# Reading a Helical Interface: Edits to a Minibinder Against a WXG100 Protein

The target is a WXG100 family type VII secretion target from Lentzea, and the sequence used here may be one domain of it. WXG100 proteins are small, helical proteins exported by bacterial type VII secretion systems. The binder is a 94-residue minibinder.

No laboratory measurement of affinity backs anything below: the structures and the binding outcomes alike are computed predictions.

Target sequence: MLNERAQQRYGAFVGAMDFVEELLVPLEKLINSMSEKPGKAGSWRVATPDQLKGYLRTARNDLSTLRDQAKRHEINLKAKEWGA

Starting binder: SLKKEEKKLRKALRKLMKIIQAIAYPVLVNPFGVGESYPYVSVENSDDIDDDDFLDFVDDLMEIAKKDPNTSDDAKELLKLAKRLVKIIKMFSN

The two are predicted to dock like this:
């Protein structure tokens, strides 16, 4: 464990991704409740529930990609960089 | 390095802030109402909310939630997590 800053930075990144998973639970539930309480189309001045669901889906996809990319960095770092 | 991944994570976290801002009044303040008076930036708008303005916004909603016993547990949990979100964004803003 020669490069503690790199390991701490990786840990912080993984922790942030875990936090996003925690955040998405109540957020998704609340967005779904908006779809079940219909307003008129003109009442959604910021974004419709369907638009919000789309943005949430994009965020989940981005997170999945980032998790895969971070895992490849972990393997590389353990093999080459964290030992330095 | 994680620089590219950290930049992408920061952008995703900023998108989550905008989503939280977009739903806060319809869900937390007026869960059954139909309001056209929400002065919030569209999630499709690329301008980021200032971190301090977002924290003030969340604090105001938490005060409303304290006074309204009908506020859902999911709404209370989201507000707690929204304050943590700002701290995490700042970790990746260098």
């Amino acid at each position: 464990m020669l490069n503690e800053r790199a390991q701490q930075r990786y840990g912080a990144f993984v922790g942030a991704m875990d936090f996003v998973e925690e955040l998405l639970v109540p957020l998704e539930k609340l967005i779904n409740s908006m779809s079940e309480k219909p307003g008129k189309a003109g009442s959604w001045r910021v974004a419709t529930p369907d638009q919000l669901k789309g943005y949430l889906r994009t965020a989940r996809n981005d997170l999945s990609t980032l998790r895969d990319q971070a895992k490849r960095h972990e393997i590389n770092l353990k093999a080459k960089e964290w030992g330095a | 390095s994680l620089k590219k991944e950290e930049k992408k994570l920061r952008k995703a976290l900023r998108k989550l802030m905008k989503i939280i801002q977009a739903i806060a009044y319809p869900v937390l303040v007026n869960p059954f109402g139909v309001g056209e008076s929400y002065p919030y930036v569209s999630v499709e708008n690329s301008d980021d909310i200032d971190d301090d303005d977002f924290l003030d916004f969340v604090d105001d909603l938490m005060e409303i939630a304290k006074k309204d016993p009908n506020t859902s547990d999911d709404a209370k949990e989201l507000l707690k997590l929204a304050k943590r979100l700002v701290k995490i964004i700042k970790m990746f803003s260098n």

The site is mostly helical. Target residues Phe13, Phe19, Leu23, Leu27 and Leu30 offer greasy surface, with charged residues such as Arg9, Glu22 and Lys29 among them. A short loop, Trp44 to Ala47, adds an edge. The binder covers this site mainly with its first and third helices, helped by a loop around Val43 and Glu44. The starting design was the first baseline, and each edit was made on the best design so far.

## The middle of helix 1 and the face of helix 3

The first mutant carried isoleucine 19 to threonine, in helix 1. The predicted effect of this edit on binding was detrimental. Ile19 had packed against the target's Leu27. With threonine, the model found no placement it trusted, so there are no new contacts to compare. Threonine is smaller and more polar, which probably suits a greasy neighbor less well. The baseline stood.

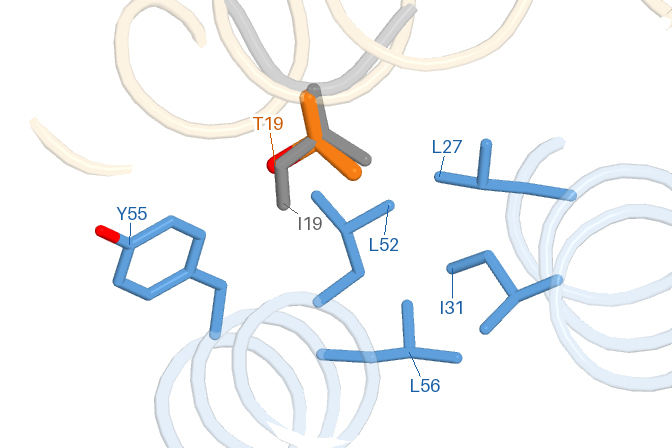
Isoleucine 19 to threonine, with the old side chain in gray, the new one in orange and target residues including Leu27 and Tyr55 in blue. The close-ups each come from a single predicted structure, whose polar contacts are dashed; the description keeps to bonds found in a majority of the models.

Next came aspartate 74 to tyrosine, near the start of helix 3. With this edit introduced, binding to the target was predicted to weaken by a large margin. Asp74 had rested against the target's Lys29 and Leu30. The tyrosine mutant gave no reliable complex. Losing a negative charge beside Lys29 and adding a bulky ring may both have hurt. The edit was dropped.

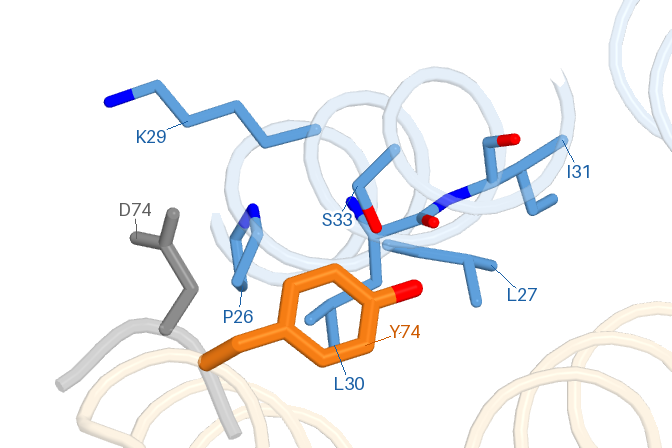
Aspartate 74 to tyrosine, laid onto the earlier design's pose, near target residues Lys29 and Leu30.

The third mutant had arginine 84 to leucine, further along helix 3. Given this edit, the binder was predicted to bind the target no differently. Arg84 had packed on the target's Phe19 and formed a salt bridge with Glu22. Leu84 kept the first contact and lost the second. The retained greasy contact may have offset the missing charge pair. The baseline was unchanged.

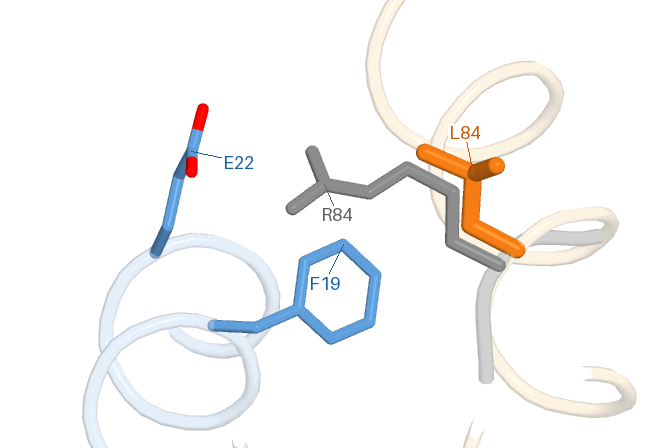
Arginine 84 to leucine, beside target residues Phe19 and Glu22.

Then isoleucine 23 to valine was tried, in helix 1. The interface after this edit was plausibly more stable, according to the prediction. Ile23 had touched the target's Leu27, Ile31 and Met34. Val23 kept all three and added Leu30 and Leu52. The slimmer side chain perhaps let the surfaces settle closer. This edit was carried forward into a new baseline.

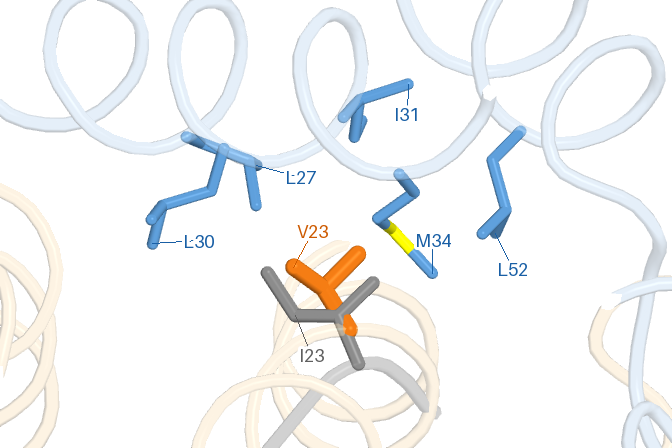
Isoleucine 23 to valine, among target residues Leu27, Leu30, Ile31, Met34 and Leu52.

Leucine 81 to isoleucine followed, in helix 3. For this mutant, the predicted affinity declined severely. Leu81 had sat against the target's Phe19, Glu22 and Leu23. After the edit, the model could no longer place the complex with confidence. The two side chains are equally greasy, so their different shape is the likelier cause. The baseline kept its leucine.

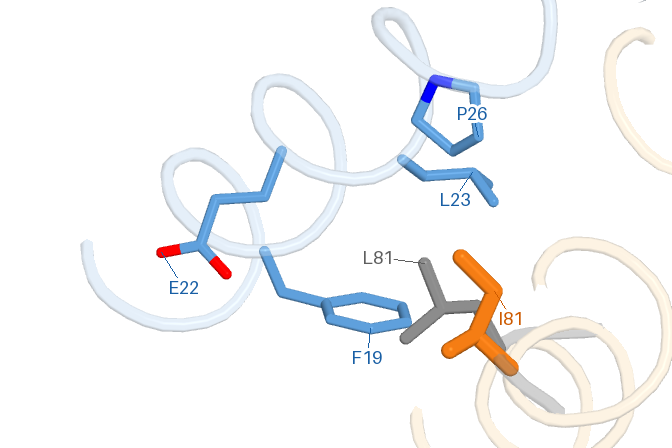
Leucine 81 to isoleucine, near target residues Phe19, Glu22, Leu23 and Pro26.

## The start of helix 1 and the loop before helix 3

Lysine 3 to aspartate was next, at the start of helix 1. What it did to predicted binding, relative to the baseline, was essentially nothing. Lys3 had only grazed the target's Arg9, a residue of like charge. Asp3 formed a salt bridge with it. The new pair may have added little because the binder's Glu6 could already serve Arg9. The edit was not kept.

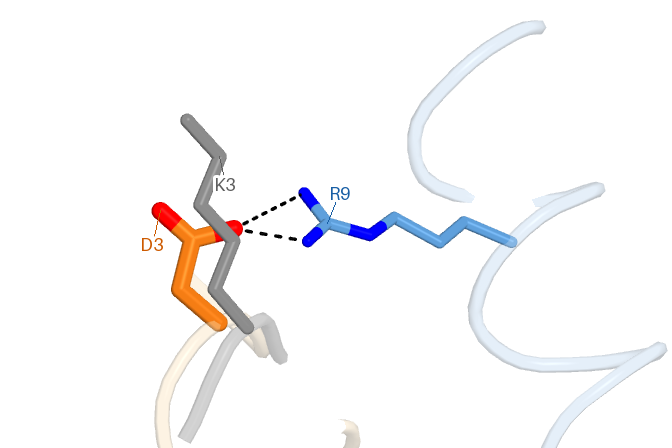
Lysine 3 to aspartate, facing the target's Arg9.

The next mutant had serine 72 to alanine, in the loop before helix 3. The predicted effect on binding was strongly detrimental. Ser72 had made only slight contact with the target's Leu30, and Ala72 made none that lasted. The binder also shifted on the target: the backbone of Ser1 lost its hydrogen bond to His73, and Leu2 left Tyr10 and Ala70. So small a change at the surface does not explain so large a drop. The serine stayed.

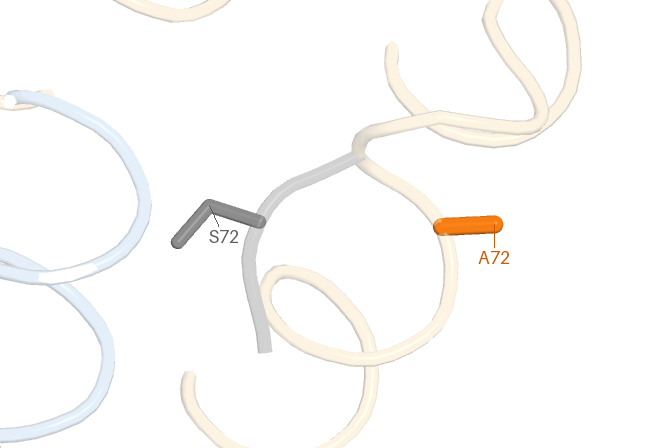
Serine 72 to alanine, with the old binder laid onto the new pose and no target residue close enough to be drawn.

Leucine 9 to tryptophan returned to helix 1. With it in the binder, binding to the target was predicted to weaken. Leu9 had packed on the target's Phe13, Met17 and Leu66. Trp9 held Phe13 and Leu66 but lost Met17, and the backbone bond from Ser1 to His73 went too. Tryptophan was probably too large for the space leucine had filled. The baseline was unchanged.

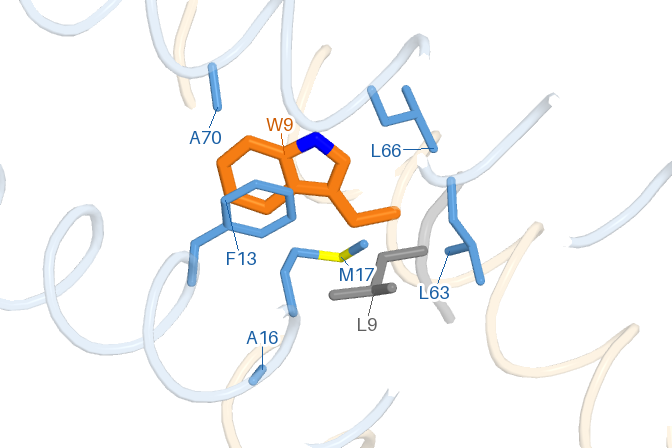
Leucine 9 to tryptophan, among target residues Phe13, Met17 and Leu66.

## Around Glu22 and the binder's long loop

Position 81 came up again, this time as leucine 81 to lysine. Given this edit, the binder was predicted to bind the target better. Lys81 kept the contacts with Phe19, Glu22 and Leu23 and added a salt bridge to Glu22. Lysine pairs a long greasy stem with a positive charge, which plausibly suits this mixed patch. The edit joined the baseline, alongside Val23.

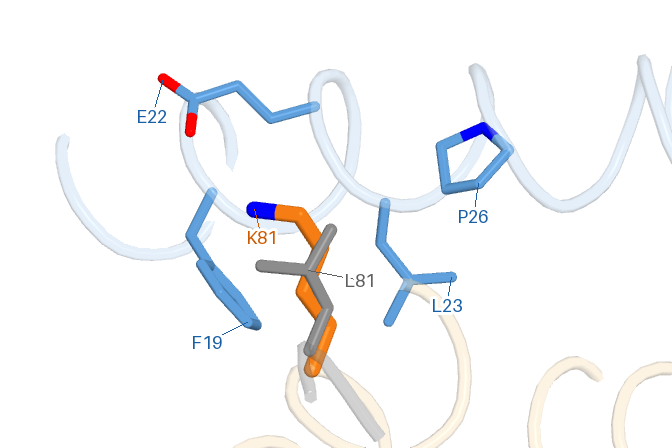
Leucine 81 to lysine, near target residues Phe19, Glu22, Leu23 and Pro26.

Serine 42 to aspartate changed the long loop. The interface after this edit was plausibly as stable as before, by the model's estimate. Ser42 had lightly touched the target's Val46 and Tyr55; Asp42 grazed only Val46. With so little contact on either side of the change, a small effect is unsurprising. The edit was set aside.

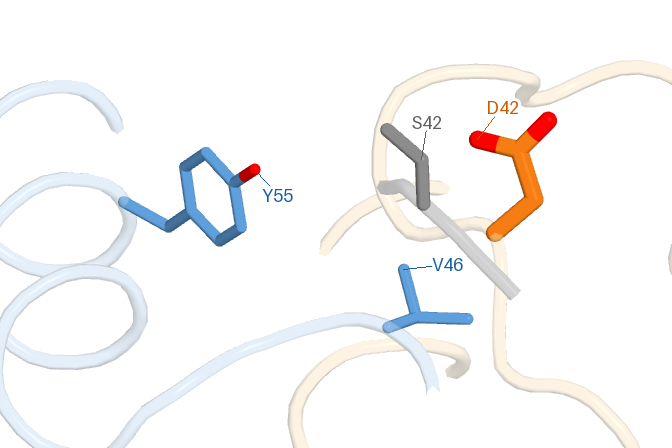
Serine 42 to aspartate, near target residues Val46 and Tyr55.

Arginine 84 to lysine was then tested in helix 3. For this mutant, the predicted affinity held steady. In the baseline by now, Arg84 touched only the target's Phe19, and Lys84 did the same. One long, positively charged side chain had replaced another, so the match is easy to accept. Arginine remained.

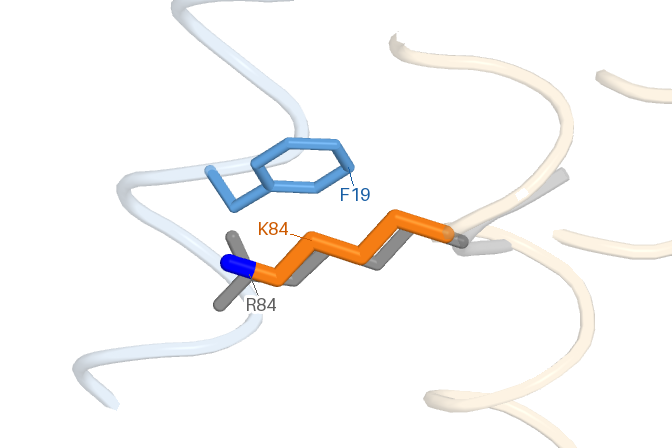
Arginine 84 to lysine, beside the target's Phe19.

## Both ends of the helical face

Two edits arrived together in helix 1: glutamate 5 to leucine and alanine 12 to leucine. What the pair did to predicted binding, relative to the baseline, was improve it. Glu5 had packed on the target's Phe13 and Gln69 and hydrogen-bonded to His73. Leu5 gave up that bond but packed on Phe13, Leu66, Gln69, Ala70 and His73. Ala12 had made no steady contact, while Leu12 reached Ala59 and Leu63. More greasy contact probably helped, though the pair cannot be split. Both edits were carried forward.

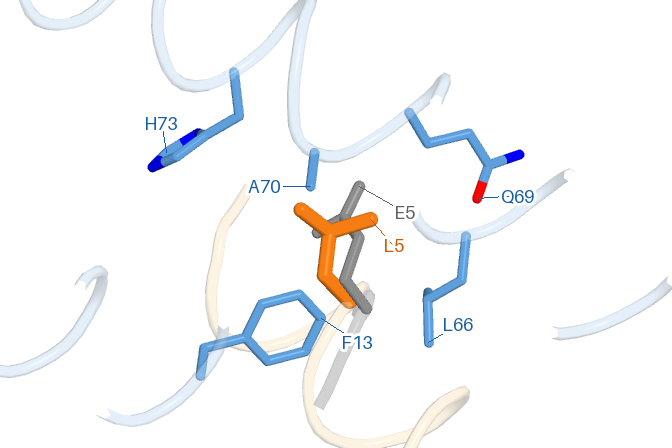
Glutamate 5 to leucine, among target residues Phe13, Leu66, Gln69, Ala70 and His73.

Another double mutant combined aspartate 74 to leucine with phenylalanine 92 to tyrosine, both in helix 3. The predicted effect of the pair on binding was neutral. Leu74 kept the target's Lys29 and Leu30 and added Pro26. Tyr92 touched Ala12, Phe13 and Ala16 only lightly, where Phe92 had packed firmly. A gain at one end may have cancelled a loss at the other, but neither edit was tested alone. Neither was kept.

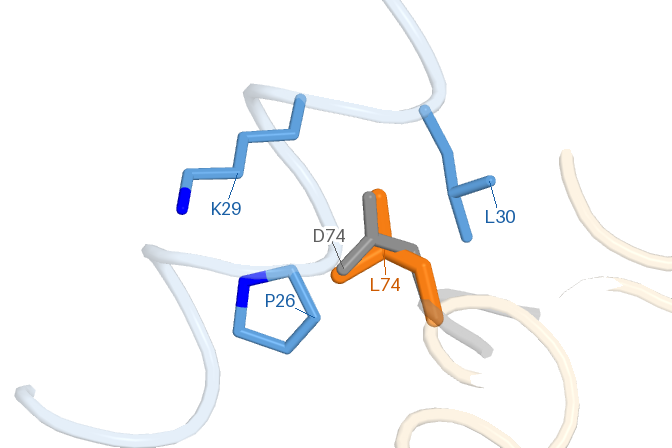
Aspartate 74 to leucine, near target residues Pro26, Lys29 and Leu30.

Arginine 84 to lysine was repeated on the newer baseline. With it introduced, binding to the target was predicted to stay about the same. Both side chains again packed on the target's Phe19, and the positive charge was again preserved. The baseline kept Arg84.

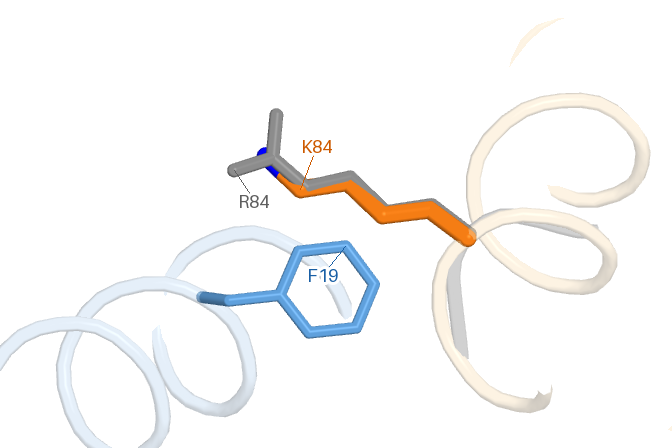
Arginine 84 to lysine on the newer baseline, beside the target's Phe19.

Valine 29 to lysine fell near the end of helix 1. Given this edit, the binder was predicted to bind the target no differently. Neither Val29 nor Lys29 of the binder made steady contact with the target, which fits the flat result. The valine stayed.

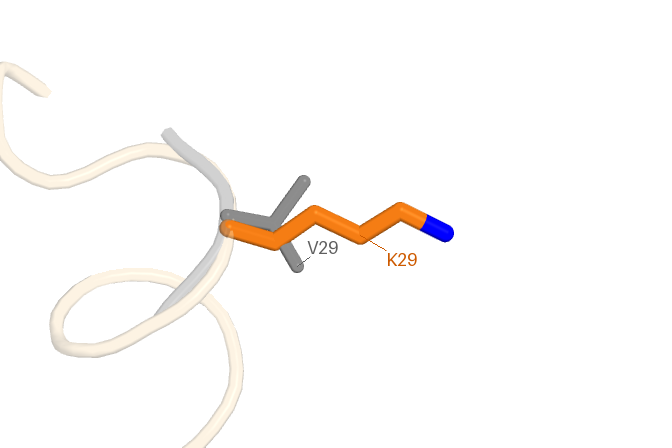
Valine 29 to lysine, with no target residue close enough to be drawn.

## The edges of helix 1 and helix 3

The next pair was leucine 2 to arginine and valine 27 to phenylalanine, both in helix 1. The interface after these edits was plausibly as stable as before, in the computed ranking. Leu2 had packed on the target's Arg9, Tyr10 and Phe13; Arg2 turned to Trp82 instead. Val27 had packed on Met34, while Phe27 just brushed Leu30. New contacts may have paid for lost ones, but the two effects cannot be separated. The baseline was unchanged.

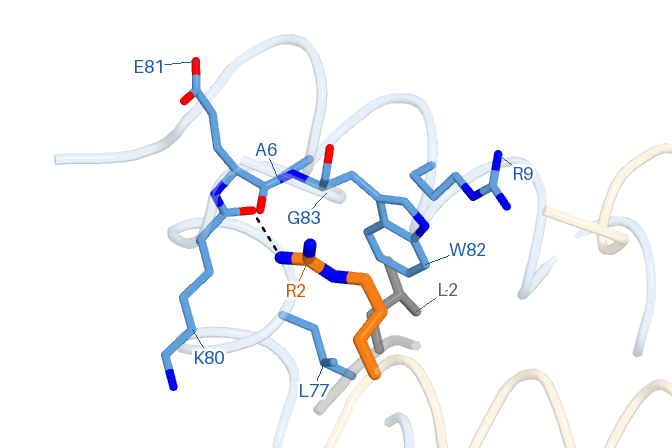
Leucine 2 to arginine, near target residues Arg9 and Trp82.

Proline 26 to asparagine was tried in helix 1. For this mutant, the predicted affinity held steady. Pro26 had lightly touched the target's Met34 and Trp44, and Asn26 packed on both more fully. Asparagine's polarity may have limited what that contact was worth. Proline remained.

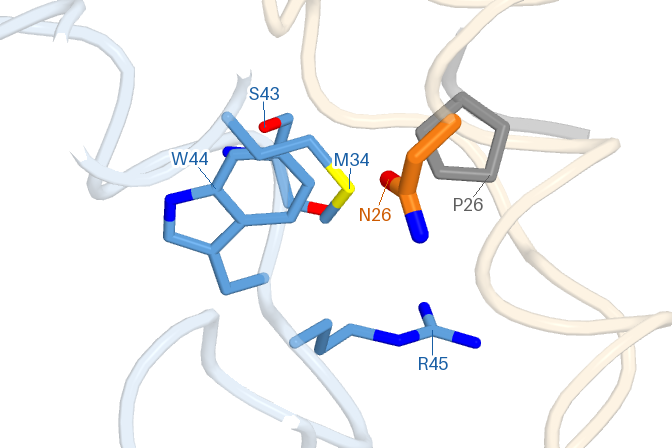
Proline 26 to asparagine, near target residues Met34 and Trp44.

Glutamate 77 to arginine reversed a charge in helix 3. What it did to predicted binding, relative to the baseline, was essentially nothing. Glu77 had packed on the target's Pro26. Arg77 lost that contact and sat near Lys29, a like charge. That looks unfavorable on paper, and the contacts do not show clearly why it cost nothing. The glutamate stayed.

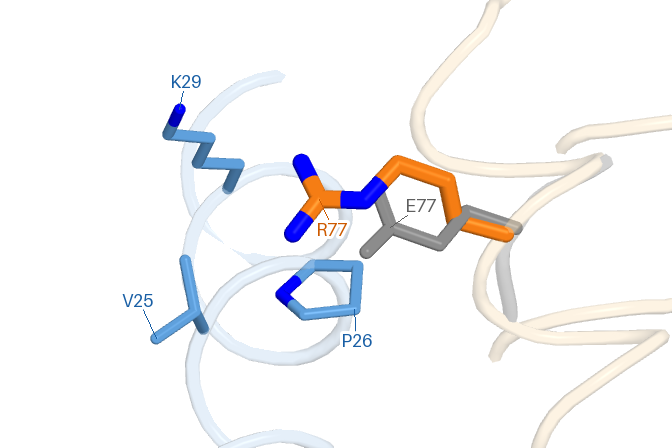
Glutamate 77 to arginine, near target residues Pro26 and Lys29.

Last came alanine 22 to lysine, in helix 1. The predicted effect on binding was neutral. Ala22 had only skimmed the target's Leu52; Lys22 packed on Leu52 and Val46. Meanwhile, the binder's Glu44 lost its contact with Tyr55, which may have balanced the gain. The edit was not adopted.

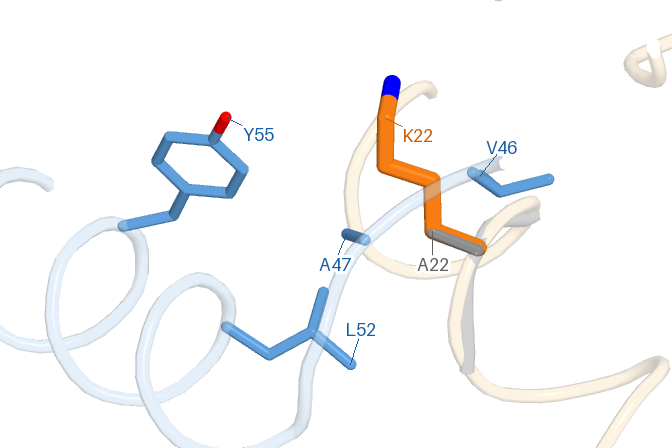
Alanine 22 to lysine, near target residues Val46, Leu52 and Tyr55.

## What this target wants from a binder

The best design overall was therefore the baseline with leucine 5, leucine 12, valine 23 and lysine 81. It was predicted to bind far better than the starting design.

Final binder: SLKKLEKKLRKLLRKLMKIIQAVAYPVLVNPFGVGESYPYVSVENSDDIDDDDFLDFVDDLMEIAKKDPNTSDDAKELLKKAKRLVKIIKMFSN

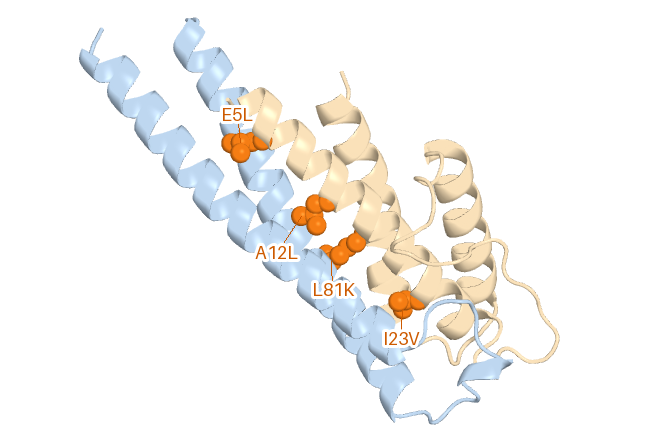
The whole final complex, with the target in pale blue, the binder in pale orange and the side chains that differ from the start as orange spheres.

The predictions favor a greasy face along helix 1. Position 23 did best with valine, facing the target's Leu27, Leu30, Ile31, Met34 and Leu52. Position 19 favored isoleucine over threonine, and position 9 favored leucine over tryptophan. Leucines at 5 and 12 helped as a pair, reaching Phe13 and Leu66 on one side and Ala59 and Leu63 on the other, but their separate shares are unknown.

On helix 3, position 81 wants a side chain that can lie along Phe19 and Leu23 while answering Glu22's negative charge. Lysine was favored over leucine, and isoleucine was much worse. Position 84 was forgiving: arginine, lysine and leucine all kept contact with Phe19 and ranked about the same.

The predictions advise against tyrosine at 74. Leucine there was tolerated alongside a change at 92, so aspartate is not clearly essential. Serine 72 is best left alone, even though its contacts don't say why. Single changes at 3, 22, 26, 29, 42 and 77 mattered little, even when they added a contact or a salt bridge. A new contact, then, is a reason to test an edit, not proof that it helps.